Q: The target is a bacterial DUF1905 domain-containing protein, and the binder is a 65-residue minibinder.

Target sequence: MKPYKGKQLLQKLEPRKGAYYYILVPAATVAKMPQQKRTRLLCTIDGKVGYRCGLNHMGDGDFFIIVSTKNLNAIGKKEGDIISFVLTIDENPLGVEMPEVLEALLTQDEDAMSAYNKLTDGKKRSLMYYIIRFKDVDKQVKAATDFLSGRVVPGKKS

Starting binder: MTRLELKKKAKEIAKEKGFLDEKNEPDFLYIKYNGYQITVNKTKEDGKIIALAFIIKKLTPKELV

How does the starting design sit?

A: Its first helix lays Arg3, Leu4 and Lys7 against a target loop, where Arg3 and Lys7 form salt bridges with the target's Asp60 and Asp62. Its three strands cover a patch including target Lys7, Gln8, Gln11 and Leu24. All structures and binding effects here are computed, not measured.

Q: The first mutant is Asn41→Glu + Leu52→Ala. Asn41, on strand 2, hydrogen-bonds to the backbone of target Lys7, and Leu52 grazes target Pro26. Is binding stronger or weaker?

A: Far weaker, in the prediction, with no reliable bound arrangement. Losing the hydrogen bond may matter, but the two edits can't be separated.

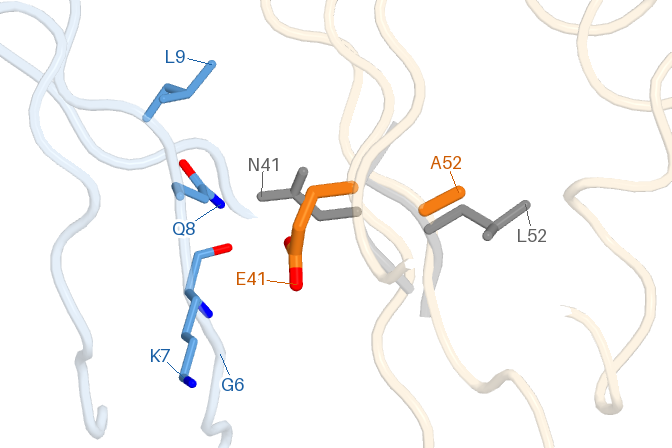
Asn41→Glu + Leu52→Ala near target Lys7 and Gln8, with old side chains gray, new ones orange and target residues blue. Each close-up shows one of several predicted models, with close polar atoms joined by dashes; the text goes by what most predictions agree on, which may be fewer bonds.

Q: Phe54→Val changes a strand 3 residue that brushes target Leu24. If built, would it beat the starting design?

A: Probably not; they're predicted to be even. Valine also only brushes Leu24, so the ring seems to add little. Phe54 stays.

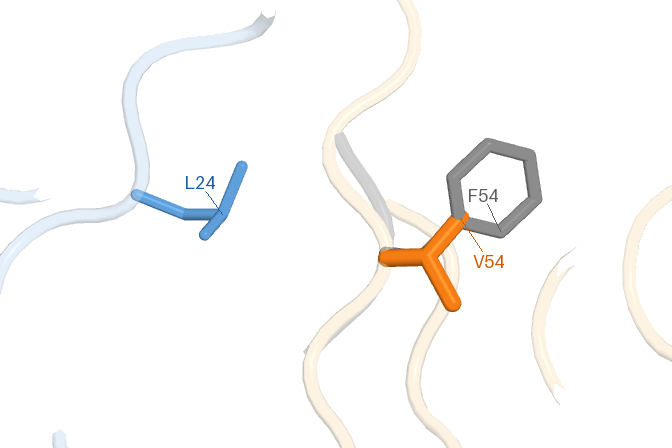
Phe54→Val beside target Leu24.

Q: In Gln37→Phe + Lys57→Asn, Gln37 skims target Leu9 and Lys57 rests on target Gln11. Is this a worse binder than the start?

A: Yes, it is predicted to bind far worse. It has no dependable placement, so contacts can't show which edit is responsible.

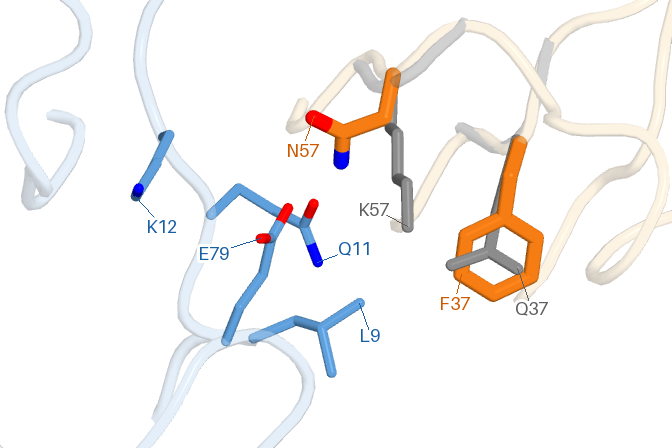
Gln37→Phe + Lys57→Asn, overlaid on the earlier complex near target Leu9 and Gln11.

Q: Phe28→Met replaces a strand 1 ring lying against target Lys7 and Gln8. Stronger or weaker?

A: Stronger, as modelled, and Met28 is carried forward. It keeps target Lys7 and trades Gln8 for Ile82. A flexible, nonpolar chain may reach that hydrophobic residue more easily than a rigid ring.

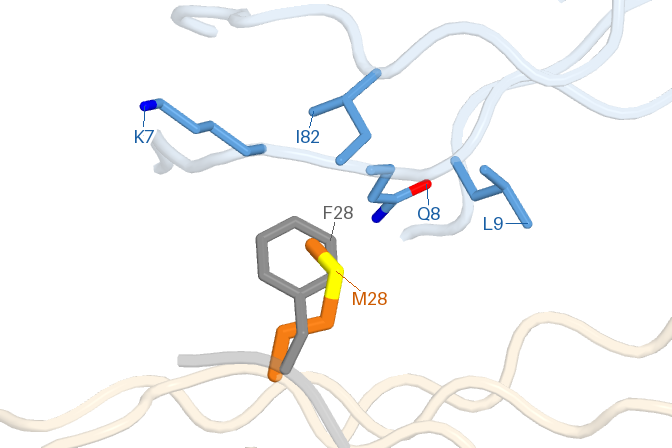
Phe28→Met among target Lys7, Gln8 and Ile82.

Q: Take Lys7→Asn + Ala51→Leu + Ala53→Ile + Lys57→Gln. Binder Lys7 pairs with target Asp60 and Asp62, both alanines meet target Pro26, Ala53 also meets target Leu24, and Lys57 touches target Gln11. Would this beat the best design so far?

A: Probably not; it is expected to fall far short, with no clear docking. Lost charge pairing or crowding where the alanines sat could each explain it.

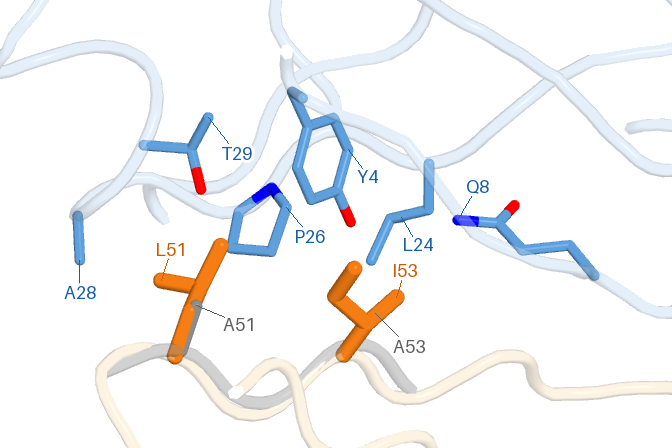
Ala51→Leu + Ala53→Ile, overlaid on the earlier complex near target Leu24 and Pro26.

Q: In Arg3→Met + Asn41→Ala, Arg3 lies against target Met58 and bridges to Asp60, while Asn41 bonds to the backbone of target Lys7. Is binding worse afterward?

A: Yes, far worse by prediction, and no trustworthy complex emerges. Neither new side chain can make its predecessor's polar interaction, so either could be the cause.

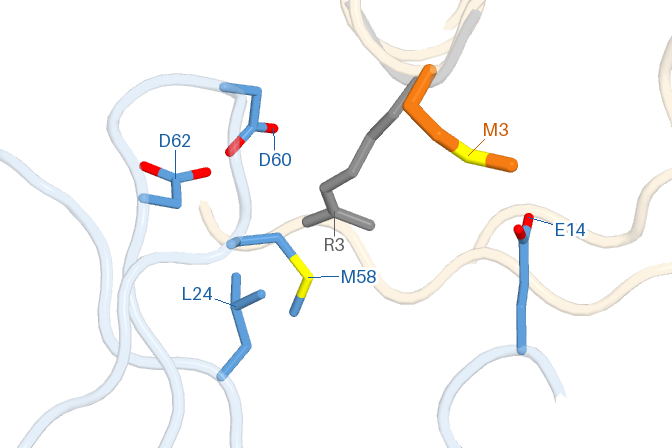
Arg3→Met, overlaid on the earlier complex near target Met58 and Asp60.

Q: Thr39→Ile alters a strand 2 residue that just reaches target Leu9. Which word fits, stronger or weaker?

A: Neither; predicted binding is about equal. Isoleucine settles against Leu9, but binder Ala53 loses target Pro26, perhaps cancelling the gain. Thr39 stays.

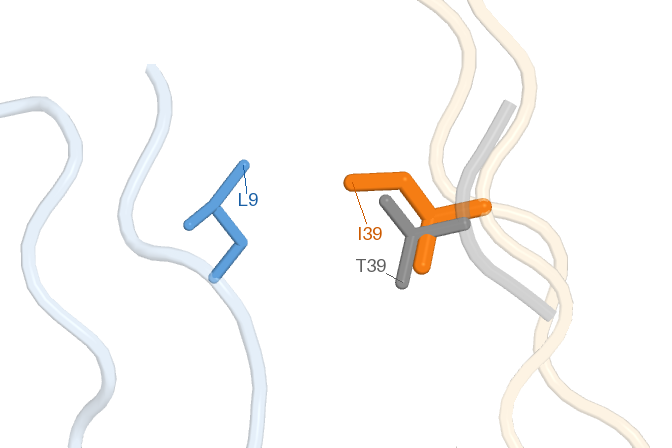
Thr39→Ile beside target Leu9.

Q: Consider Arg3→Met + Glu45→Arg + Ala51→Phe + Ile55→Phe. On the target, Arg3 meets Met58 and Asp60, Glu45 pairs with Lys2 and Lys32, Ala51 touches Pro26, and Ile55 covers Gln8, Gln11 and Leu24. Would this mutant come out ahead?

A: Probably not; it is predicted to trail badly, its position uncertain. It removes one paired charge, reverses another and adds two bulky rings, any of which might spoil the fit.

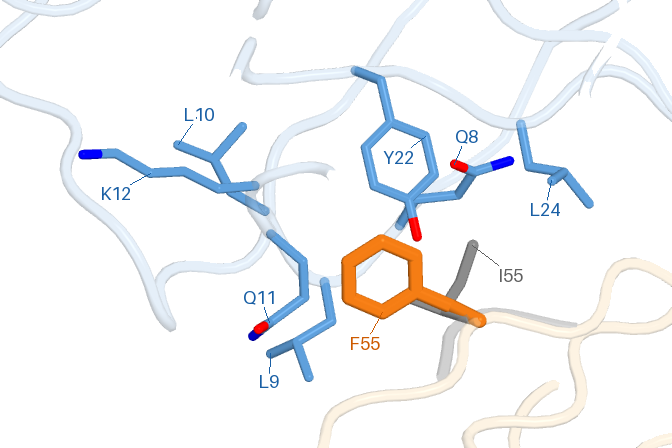
Ile55→Phe, overlaid on the earlier complex near target Gln8, Gln11 and Leu24.

Q: Arg3→Lys alone changes the helix residue facing target Met58 and Asp60. Does it make a worse binder?

A: Yes, a far worse one in the prediction, without a convincing bound structure. Positive charge alone seems insufficient. Arginine's longer reach and flat guanidinium group, which can donate several hydrogen bonds, probably suit this loop.

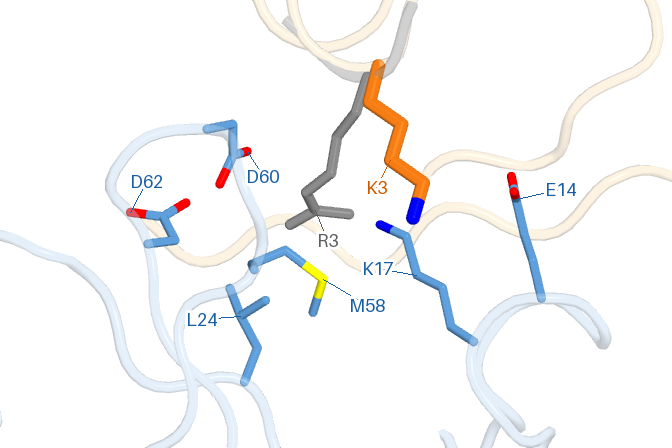
Arg3→Lys, overlaid on the earlier complex near target Met58, Asp60 and Asp62.

Q: Tyr30→Trp swaps a strand 1 ring in faint contact with target Leu9 and Ile82. Stronger or weaker?

A: Stronger, as computed, so Trp30 is kept. It presses on Leu9, and binder Thr39 now does too. The larger ring probably buries more of that leucine's hydrophobic surface.

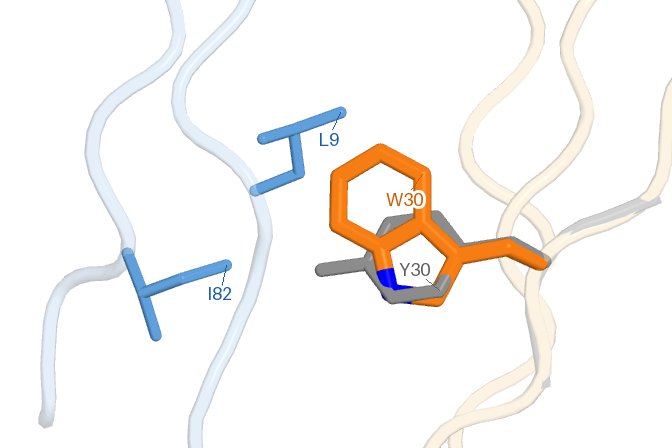
Tyr30→Trp beside target Leu9 and Ile82.

Q: Asp46→Gln changes a binder loop residue that forms a salt bridge with target Lys2. If built, would it beat the best design so far?

A: Probably not; predicted binding falls far short, and the binder can't be placed reliably. Neutral glutamine cannot keep the salt bridge, which suggests the charge matters, though its extra length may also hurt.

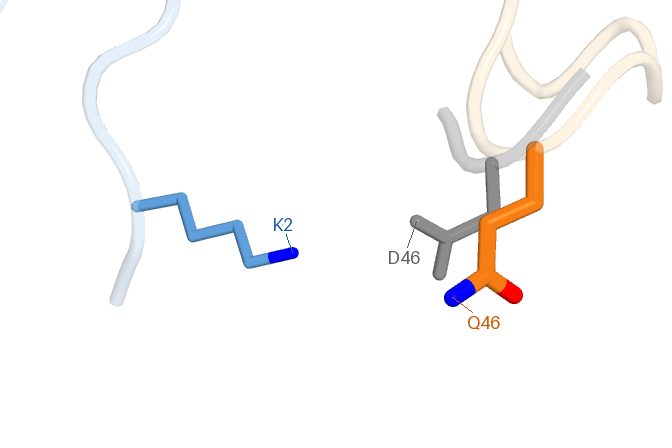
Asp46→Gln beside target Lys2.

Q: In Met28→Ile + Asp46→Asn, Met28 touches target Lys7, Gln8 and Ile82, and Asp46 pairs with target Lys2. Is this one worse?

A: Yes, it is modelled to bind worse. Ile28 keeps only Ile82, and Asn46 hardly reaches Lys2. Binder Thr43 gains a hydrogen bond to the backbone of target Lys5, while binder Ala51 loses target Pro26. The missing salt bridge and reduced packing may both contribute.

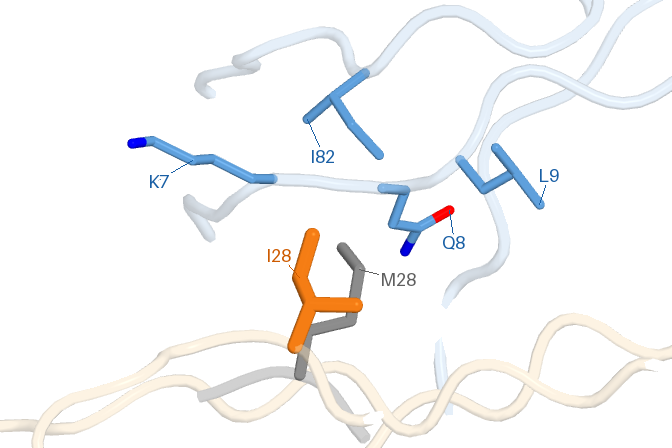
Met28→Ile among target Lys7, Gln8 and Ile82.

Q: Next is Thr43→Val + Lys48→Glu + Ala51→Ser + Lys57→Tyr. Thr43 sits against target Tyr4, Ala51 against target Pro26 and Lys57 against target Gln11, while Lys48 has no lasting partner. Stronger or weaker?

A: Stronger, by prediction, and all four carry forward. Val43 adds target Pro26, Tyr57 adds target Leu9, Ser51 skims target Pro26, Ala28 and Thr29, and Glu48 stays unengaged. Binder Met28 loses target Lys7, and binder Glu45 loses its packing and salt bridge with target Lys2. Added nonpolar contact may outweigh those losses, but no single edit can be credited.

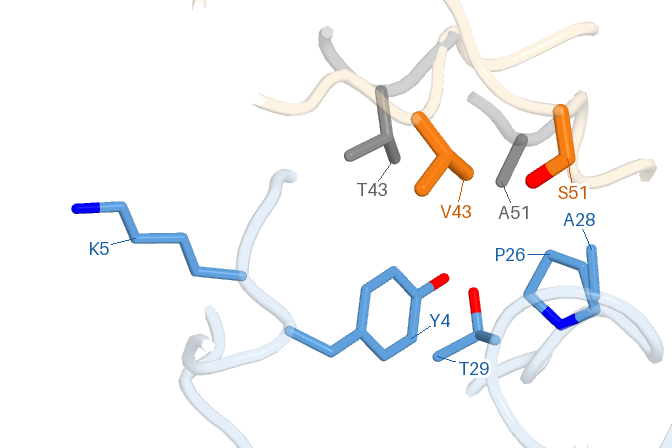
Thr43→Val + Ala51→Ser near target Tyr4, Pro26, Ala28 and Thr29.

Q: What about Arg3→Glu + Leu4→Pro + Met28→Gln + Asn41→Asp? On the target, Arg3 meets Met58 and Asp60, Leu4 meets Asp60, Met28 covers Gln8 and Ile82, and Asn41 now only grazes Lys7 and Gln8. Would it beat the best design so far?

A: Probably not; it is expected to bind far more weakly, with no settled arrangement. Among the possible causes, glutamate could repel the acidic loop and proline could disturb the helix.

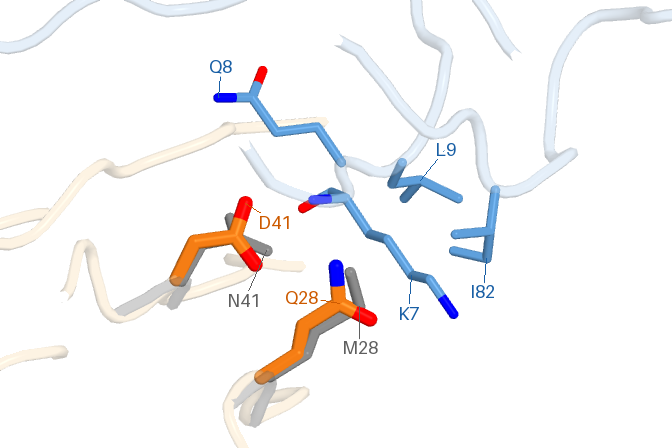
Met28→Gln + Asn41→Asp, overlaid on the earlier complex near target Lys7, Gln8 and Ile82.

Q: Then comes Lys7→Tyr + Val43→Thr + Glu45→Leu + Ala53→Leu. Binder Lys7 bridges to target Asp60 and Asp62, and Glu45 to target Lys32. Val43 touches target Tyr4 and Pro26, and Ala53 target Leu24 and Pro26. Is binding worse?

A: Yes, far worse as computed, and the docking is unclear. Removing both charges is a plausible cause, as is crowding by Leu53.

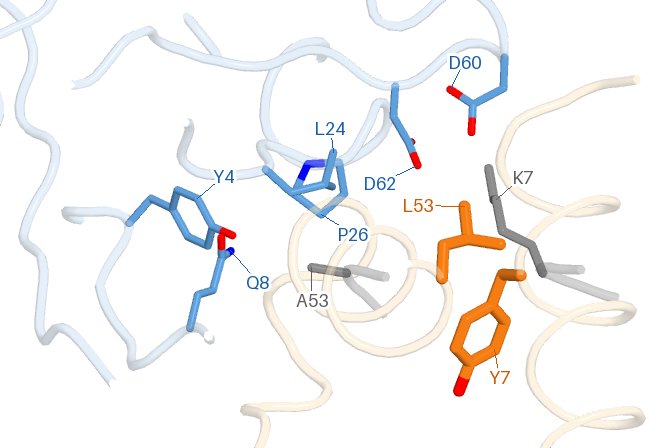
Lys7→Tyr + Ala53→Leu, overlaid on the earlier complex near target Leu24, Pro26, Asp60 and Asp62.

Q: Arg3→Lys returns on the updated design, where Arg3 still meets target Met58 and Asp60. Stronger or weaker here?

A: Far weaker in the prediction, again with no credible complex. The gains along the strands apparently don't make up for losing arginine.

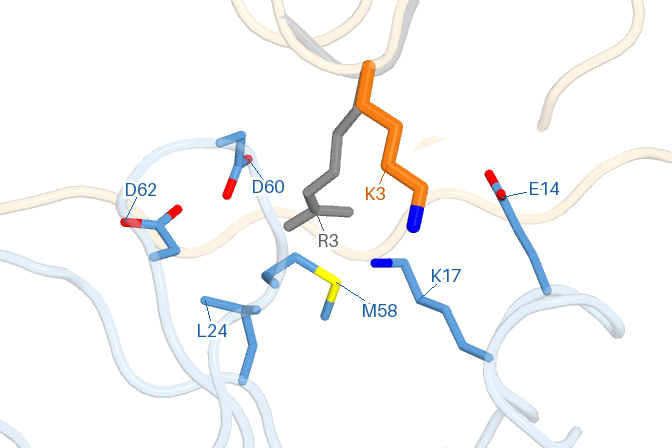
Arg3→Lys, overlaid on the earlier complex beside target Met58 and Asp60.

Q: In Leu52→Tyr + Tyr57→Lys, Leu52 brushes target Pro26, and Tyr57 lies across target Leu9 and Gln11. If built, would it come out ahead?

A: Probably not; it is predicted to fall far behind and lacks a reliable placement. Losing tyrosine's contact with Leu9 may hurt, but earlier designs dock with Lys57, so Tyr52 is also suspect.

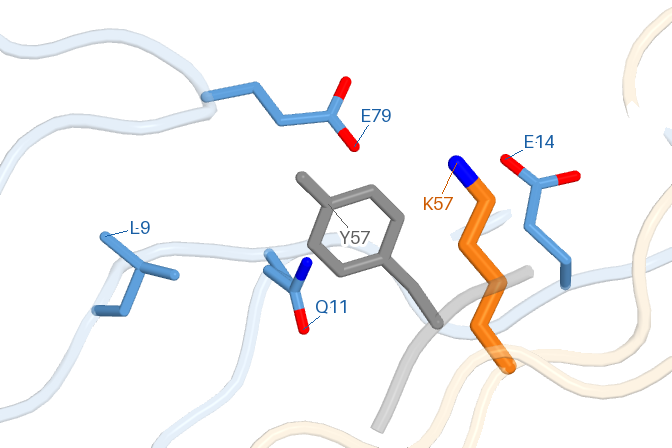
Tyr57→Lys beside target Leu9 and Gln11.

Q: In Thr39→Val + Val65→Asn, Thr39 rests on target Leu9, while Val65, at the binder's end, makes no consistent contact. Is this a worse binder?

A: No, it is predicted to bind better, and both edits stay. Val39 only grazes Leu9, Asn65 remains unengaged, and binder Ile55 gains target Leu9 while losing Gln8. That shift may help, but the contacts don't clearly explain the improvement.

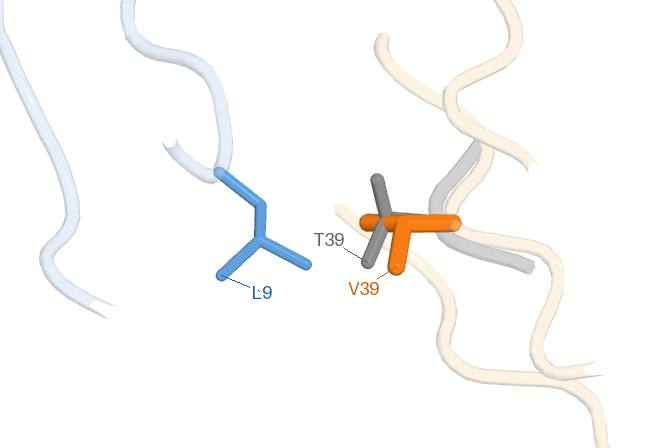
Thr39→Val beside target Leu9.

Q: Leu4→Ile changes a helix residue that now lightly touches target Asp60. Stronger or weaker?

A: Neither; the two are modelled as about equal, and Leu4 stays. Isoleucine makes fuller contact with Asp60, but a nonpolar group probably gains little against a charged one.

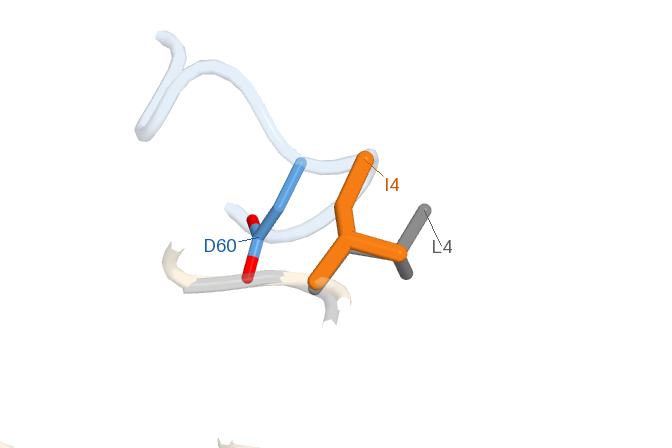
Leu4→Ile beside target Asp60.

Q: Which design is best overall?

A: The one carrying Phe28→Met + Tyr30→Trp + Thr39→Val + Thr43→Val + Lys48→Glu + Ala51→Ser + Lys57→Tyr + Val65→Asn. Its predicted binding is far better than the start's, and its interface is modelled with confidence.

Final sequence: MTRLELKKKAKEIAKEKGFLDEKNEPDMLWIKYNGYQIVVNKVKEDGEIISLAFIIYKLTPKELN

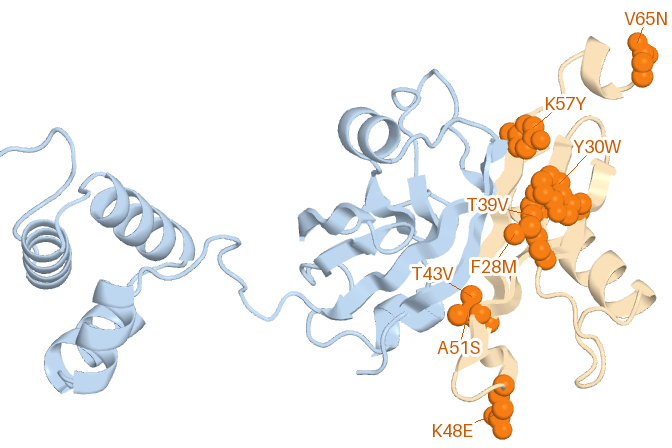
The whole final complex, with the target pale blue, the binder pale orange and side chains that differ from the start as orange spheres.

Q: What does this target want from a binder?

A: The predictions favor matched charges around a largely nonpolar sheet contact. On the binder's helix, Arg3 meets target Met58 and Asp60, and Lys7 pairs with target Asp60 and Asp62. The binder's acidic Glu45 and Asp46 pair with target Lys32 and Lys2, respectively. Single edits support Arg3 and Asp46, whereas Lys7 and Glu45 change only alongside other residues.

On the strands, they favor flexible Met28 against target Lys7, Gln8 and Ile82, and broad Trp30 on target Leu9, each supported by a single edit. Binder Ile55 and Tyr57 also cover target Leu9 and Gln11, with Ile55 reaching target Tyr22. Compact Val43 sits on target Tyr4, and small Ala53 on target Leu24 and Pro26.

They argue against replacing Arg3, even with lysine, or neutralizing Asp46. Bulkier residues at binder positions 51 and 53, and replacements for Asn41, also fare poorly, though only combined edits test them.